How do you grip a surface that is mostly grease and exposed backbone, with only a few charges? That was the problem posed by a site spanning strands, loops and a helical stretch of a Mycobacteriales protein from the polyketide cyclase / dehydrase and lipid transport family.

The target was: MTTMSRSIVVRRPVRQVARVLGDPSVVMAVIGDHGRAARVEAAGDGAEQWEVFLVLGTMYMGGRVRIDEAGDGALAWHAVSGFQHDARFEAAAHGDDATITVHFQFRIDGLLTGRLAARLVRGYIGRYAESVLESLRHHIEYGETGRQ

The starting design, a helical minibinder of 93 residues, was: SDQEELMALQKAFFNADTKKEKIKYQKKVFNQLIKMAKKEGNKKFVKATYKVMKLIKNKKYKKYAKYLDKLALDPDAPGLVNIAFVMMTVLKN

Predicted structure:
Amino acid sequence: MTTMSRSIVVRRPVRQVARVLGDPSVVMAVIGDHGRAARVEAAGDGAEQWEVFLVLGTMYMGGRVRIDEAGDGALAWHAVSGFQHDARFEAAAHGDDATITVHFQFRIDGLLTGRLAARLVRGYIGRYAESVLESLRHHIEYGETGRQ
Amino acid sequence: SDQEELMALQKAFFNADTKKEKIKYQKKVFNQLIKMAKKEGNKKFVKATYKVMKLIKNKKYKKYAKYLDKLALDPDAPGLVNIAFVMMTVLKN
């Protein structure tokens, strides 16, 4: 099990950042600029699910996720099919500004892992996380929500 | 386009409900990579992809892992390494 975290400072009050992070539609739209994100129609149990794929270079990976937490400055999900991972975005105060931190947990090691290949793939996932955070920051500071 | 087909096949791999269907799409992803590499005249990439497919088919997973590490050092093969690694990780989880 690999655990990874990345953070970014957003030059907006934490209450504004928390509102954005608490809305899956907004965060998933930003993720969609780096890949694919689409709400899955309810399959009978009413649980909020999204199809989420990351695209970084030629790598295209993902699957369906179920939202575990949305609100109070956080968004969290876990994979229900495809690439197995957990993700959590959270806002925290940083003076008059805020930080967004993303936490990923996933499994990419094992008997089939070359050490160099595994390091390469972990690097790409880390760059994906950083790119999503940069796009979230830009969206909040200069996009639709940044016009307060 | 060839890039759109590559993306669609990878999406189909991850969304497939059974291991048998995932293996079907895995083969289709590799064949699409070969098609695209042949159009570019990239014979080295074509050979590398066939070798990855052969090692997987013959269940030579130790040799497969060693070969992916060799390809990870090759600046012309990072796309093949990433795509192959991630699909195998999903199949073995």

Every structure and outcome here came from a model's prediction of the interface, not from measurement. Each mutant was made from, and compared with, the best design so far, which I'll call the incumbent. Changes were always in the binder.

The first mutant was N82R, in helix 5, where the asparagine lay against target M59 and Y124. Predicted binding held level, so the starting design stayed. Arginine also reached target L120, apparently to little effect.

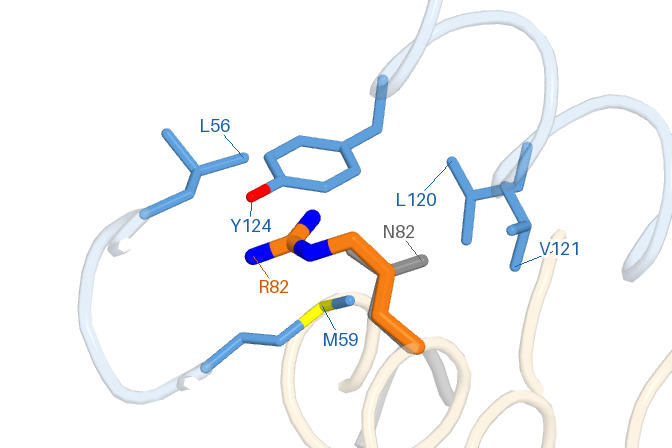
N82R near target M59, L120 and Y124, with the old side chain gray, the new one orange and target residues blue. Throughout, dashed lines are the polar contacts of just the one model drawn; the text follows the consensus of the predictions, so the two can differ.

N15L, in helix 1, replaced an asparagine that hydrogen-bonded to target E51 and touched F53. Predicted binding was stronger, and this became the incumbent. Leucine gave up the hydrogen bond and settled against target F53 and G63. Covering that patch with hydrocarbon was probably worth more than a bond for which water competes.

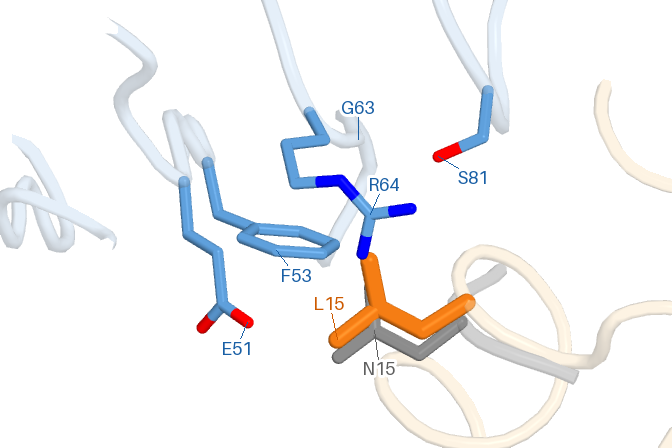
N15L beside target E51, F53 and G63.

Next came Q3F/L15Y. The glutamine had grazed target G57 and T58, while the leucine covered F53 and G63. The pair weakened predicted binding and was dropped. Phenylalanine hardly engaged, and tyrosine hydrogen-bonded to target E51, but binder V90 lost target G82 and F83. The tyrosine may have been too bulky, though neither change was tested alone.

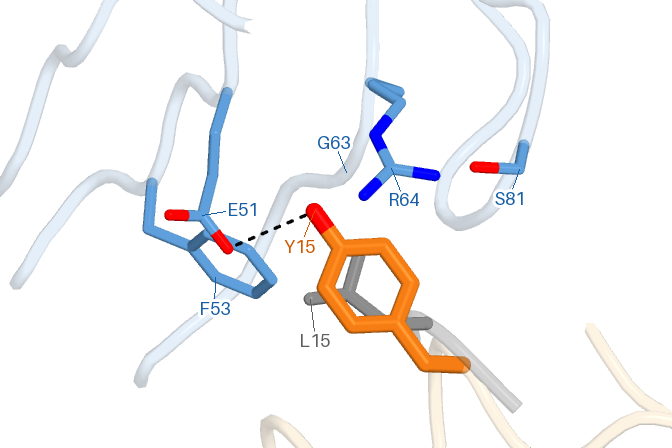
L15Y with target E51, F53 and G63.

Q10F/F85A altered two helices. Q10 had hydrogen-bonded to the backbone of target T58 and Y60, and F85 had rested among target I108, A117, A118 and V121. Predicted binding was far weaker. The model could not place this binder reliably, leaving no new contacts to read. Phenylalanine cannot make glutamine's hydrogen bonds, but this mutant alone could not assign blame.

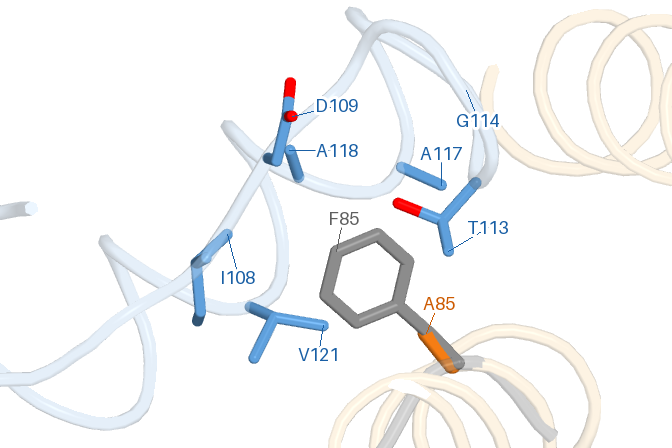
F85A laid onto the earlier design's pose, near target I108, T113, A117 and V121.

L15A shortened the leucine that sat on target F53 and G63. The result was much weaker predicted binding. Alanine kept no steady contact with the target, presumably because a methyl group could not span the gap.

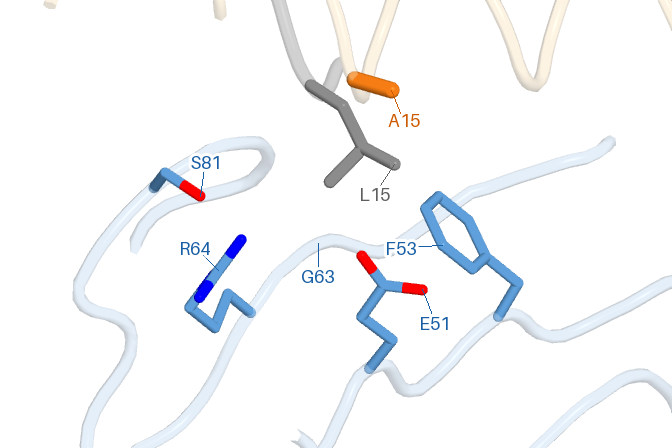
L15A near target F53 and G63.

In F14L/N82Y, the phenylalanine had touched target F53, M61, G62, G82 and F83, and the asparagine M59 and Y124. Predicted binding scarcely moved, and the incumbent stayed. Leucine kept a backbone hydrogen bond to target G82 and gained Y60, but lost G62 and F83. Tyrosine added target L120 and V121. The changes may have been neutral or may have cancelled.

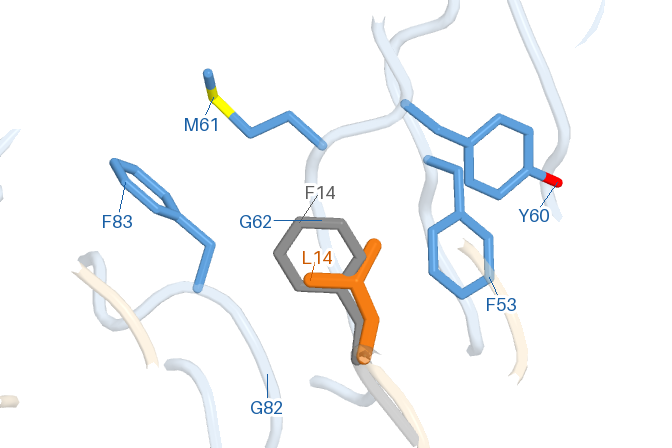
F14L among target F53, Y60, M61 and F83.

D69V took us to helix 4, where the aspartate hydrogen-bonded to the backbone of target R115, L116 and A117. Binding was predicted to be weaker. Valine touched only target L116, the pose shifted, and binder A72 and L73 came away from that residue. A carboxylate suits the free amide groups at the start of a helix, so valine probably removed an anchoring cap.

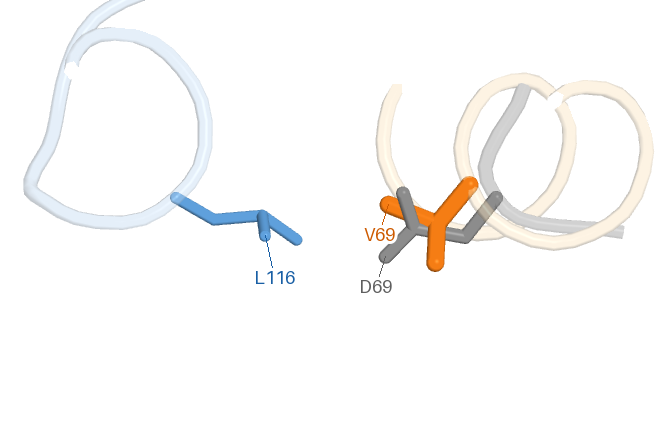
D69V beside target L116, with the old binder laid onto the new pose.

K11L/L73I replaced a lysine that formed a salt bridge with target E51 and lay across F53 and Y60, and a leucine touching target L116. Predicted binding weakened. L11 kept the aromatic contacts without the salt bridge, while I73 only brushed target L116. Either loss could have been responsible.

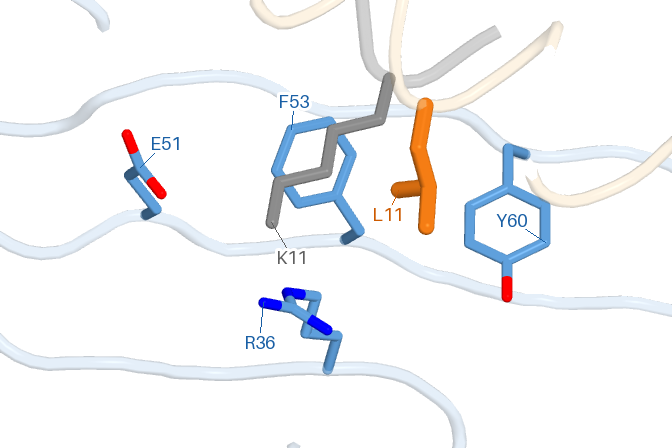
K11L near target R36, E51, F53 and Y60.

V81F/F85Y enlarged two helix 5 residues, the valine on target A117 and L120 and the phenylalanine on I108, A117, A118 and V121. This mutant had weaker predicted binding. Both positions kept their partners, and tyrosine added a hydrogen bond to the backbone of target I108. The contacts did not explain the loss, though crowding was a possibility.

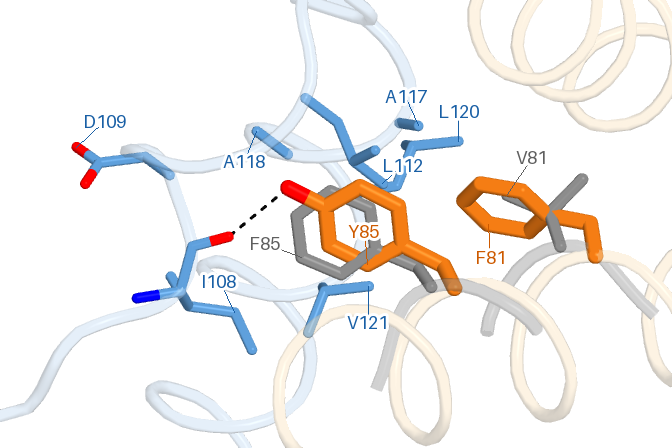
V81F/F85Y against target I108, A117, L120 and V121.

M7N/N93Q changed a methionine lying on target V55 and Y60, and the binder's terminal asparagine, which skimmed target R107. Predicted binding grew stronger, and both changes entered the incumbent. N7 kept only target Y60, while Q93 touched target Q84 and hydrogen-bonded to the backbone of G82. Glutamine's extra reach was a plausible cause, but its effect was not isolated.

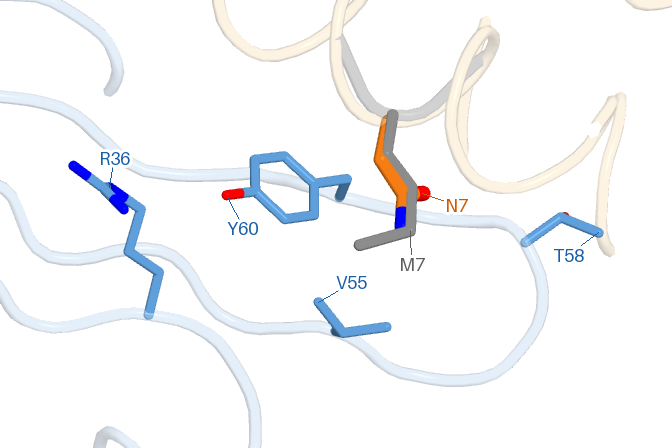
M7N beside target V55, T58 and Y60.

F14M/I83L changed the ring lodged between the target's strands and its G82 and F83 loop, along with an isoleucine on target T58 and M59. The model predicted weaker binding. Leucine kept the same partners, while methionine lost target F83. So had leucine at 14 in a mutant that held level, so that contact alone was no clear explanation.

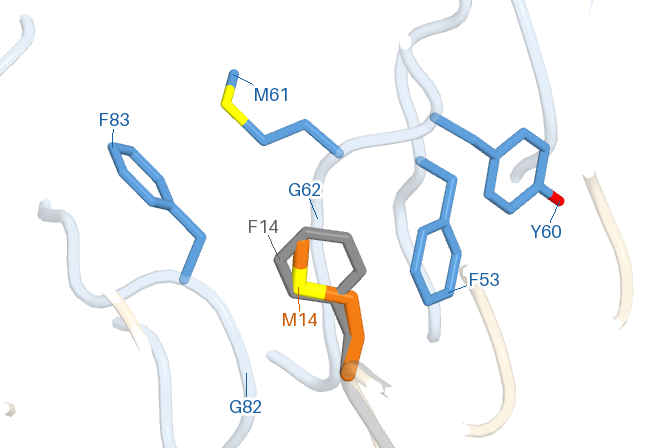
F14M among target F53, M61, G82 and F83.

F85A, by itself, removed the ring that lay on target I108, A117, A118 and V121. Predicted binding was stronger, making this the incumbent. Alanine touched target T113, as did binder L68, and binder D69 gained contact with target R115. Less bulk may have let the neighboring helix settle closer. That pointed to Q10F as the likely trouble in Q10F/F85A, although the background differed.

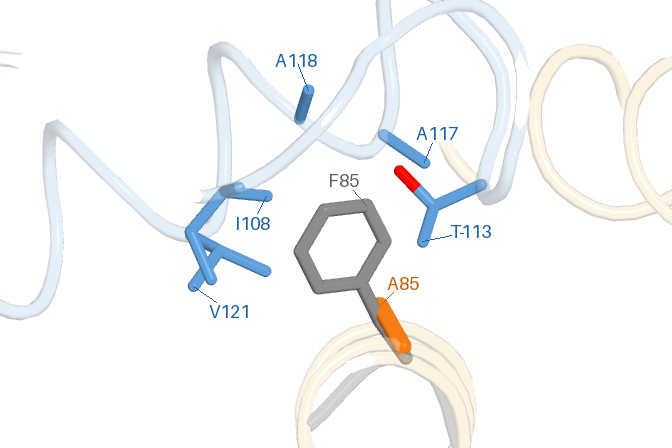
F85A near target I108, T113, A117 and V121.

L15F put a ring in place of the leucine on target F53 and G63. Predicted binding came out weaker. Phenylalanine additionally reached target E51 and R64, but binder V90 lost target G82, as it had in the mutant carrying Y15. An aromatic ring here may have propped part of the interface open.

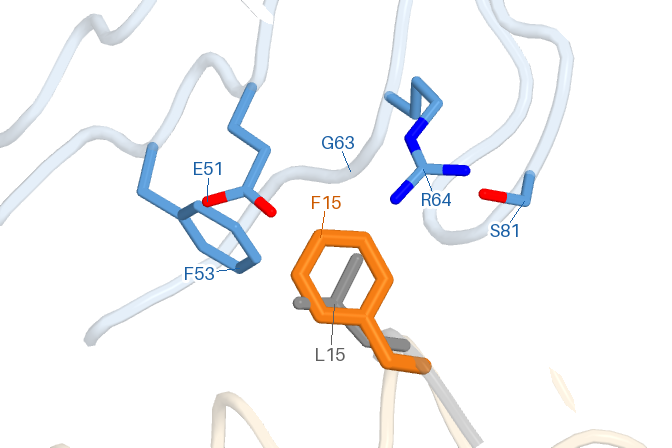
L15F with target E51, F53, G63 and R64.

N82L replaced an asparagine that by now touched target M59, L120, V121 and Y124. Predicted binding was about the same, so asparagine stayed. Leucine lost target M59 and kept the others, suggesting that extra hydrophobicity bought little here.

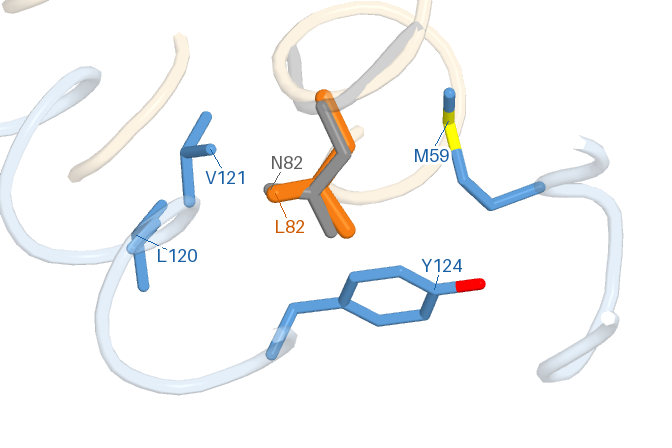
N82L beside target M59, L120, V121 and Y124.

N82Y offered those same target neighbors an aromatic ring. It made no real difference to predicted binding. Tyrosine kept all of asparagine's partners, so there seemed to be room for a ring but no reward.

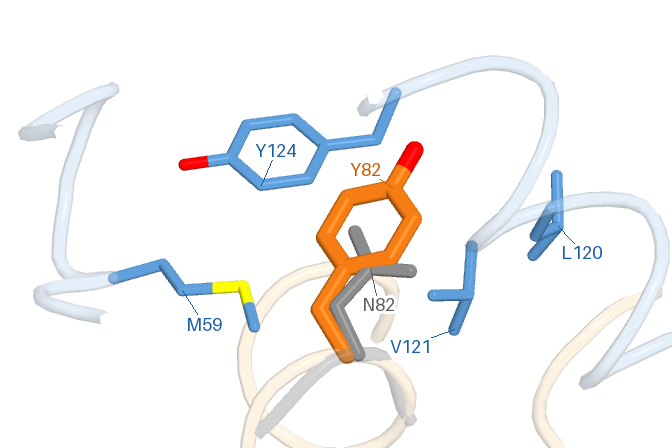
N82Y near target M59, L120, V121 and Y124.

With N82I, the asparagine on that patch gave way to a branched hydrocarbon. Predicted binding remained comparable. Isoleucine touched target M59, V121 and Y124 but missed L120, a contact that appeared dispensable.

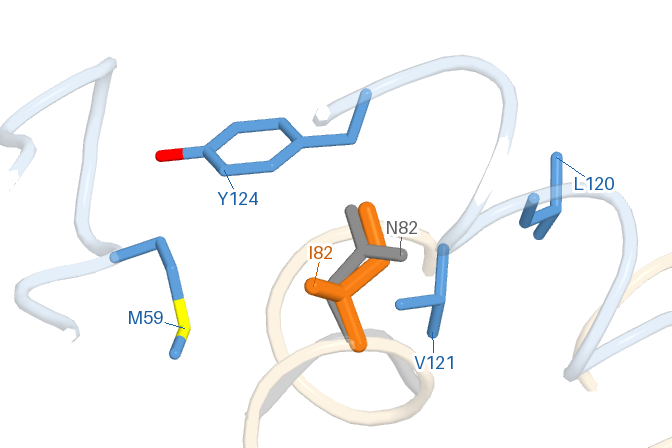
N82I among target M59, L120, V121 and Y124.

P78V changed a helix 5 proline that only just reached target L120. The model saw essentially unchanged binding, and proline was retained. Valine rested on target L120 and Y124, perhaps too near the rim to matter.

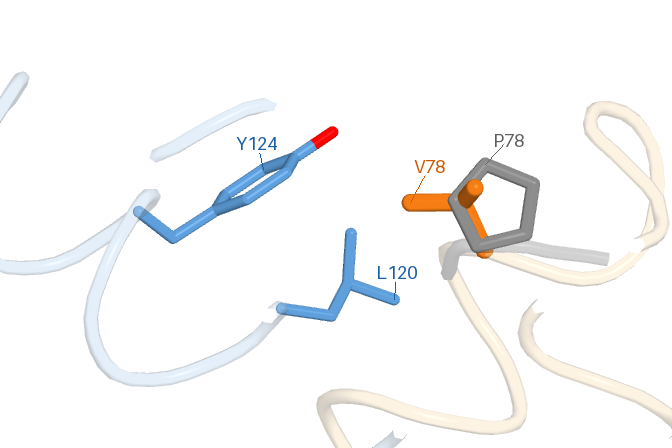
P78V beside target L120 and Y124.

N82D introduced a negative charge where asparagine met target M59, L120, V121 and Y124. Predicted binding stayed about level. Aspartate touched only target Y124, which suggested that this position's contacts contributed little.

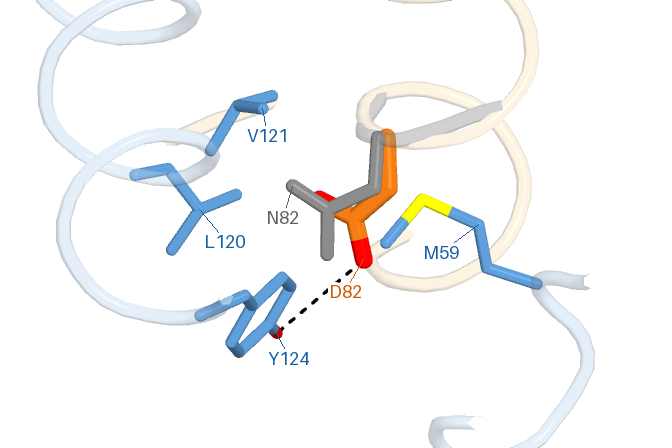
N82D with target M59, L120, V121 and Y124.

The best design overall therefore carried M7N/N15L/F85A/N93Q, with a confidently modelled interface and far stronger predicted binding than the start.

Its sequence was: SDQEELNALQKAFFLADTKKEKIKYQKKVFNQLIKMAKKEGNKKFVKATYKVMKLIKNKKYKKYAKYLDKLALDPDAPGLVNIAAVMMTVLKQ

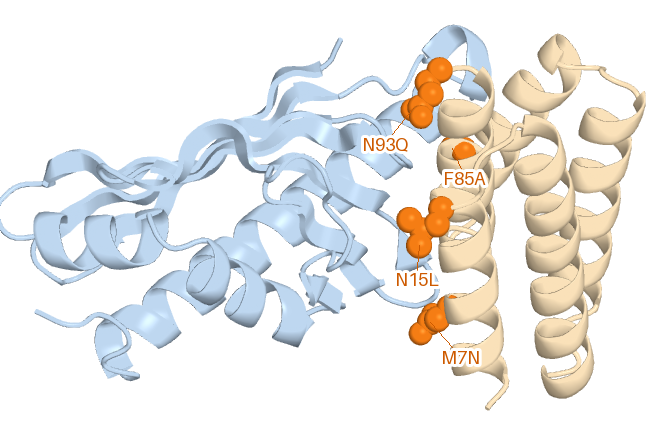
The whole final complex, with the target pale blue, the binder pale orange and side chains that differ from the start as orange spheres.

So what did this target want from a binder? On helix 1, the predictions favored a medium-sized aliphatic side chain at 15, with leucine over target F53 and G63 outranking asparagine, alanine and phenylalanine. They also favored keeping Q10 for backbone hydrogen bonds, and K11 and F14 against the target's aromatic rings, though that evidence came from paired changes. On helix 4, they favored aspartate at 69, capping the target's helix at R115 to A117.

On helix 5, the predictions preferred a small residue at 85, while 82 accepted charged, aliphatic and aromatic side chains alike. Asparagine at 7 and glutamine at 93 were favored as a pair. The things to avoid, by these predictions, were rings at 15 and 85, a side chain too short to reach from 15, and hydrocarbon in place of the polar groups that held the target's backbone.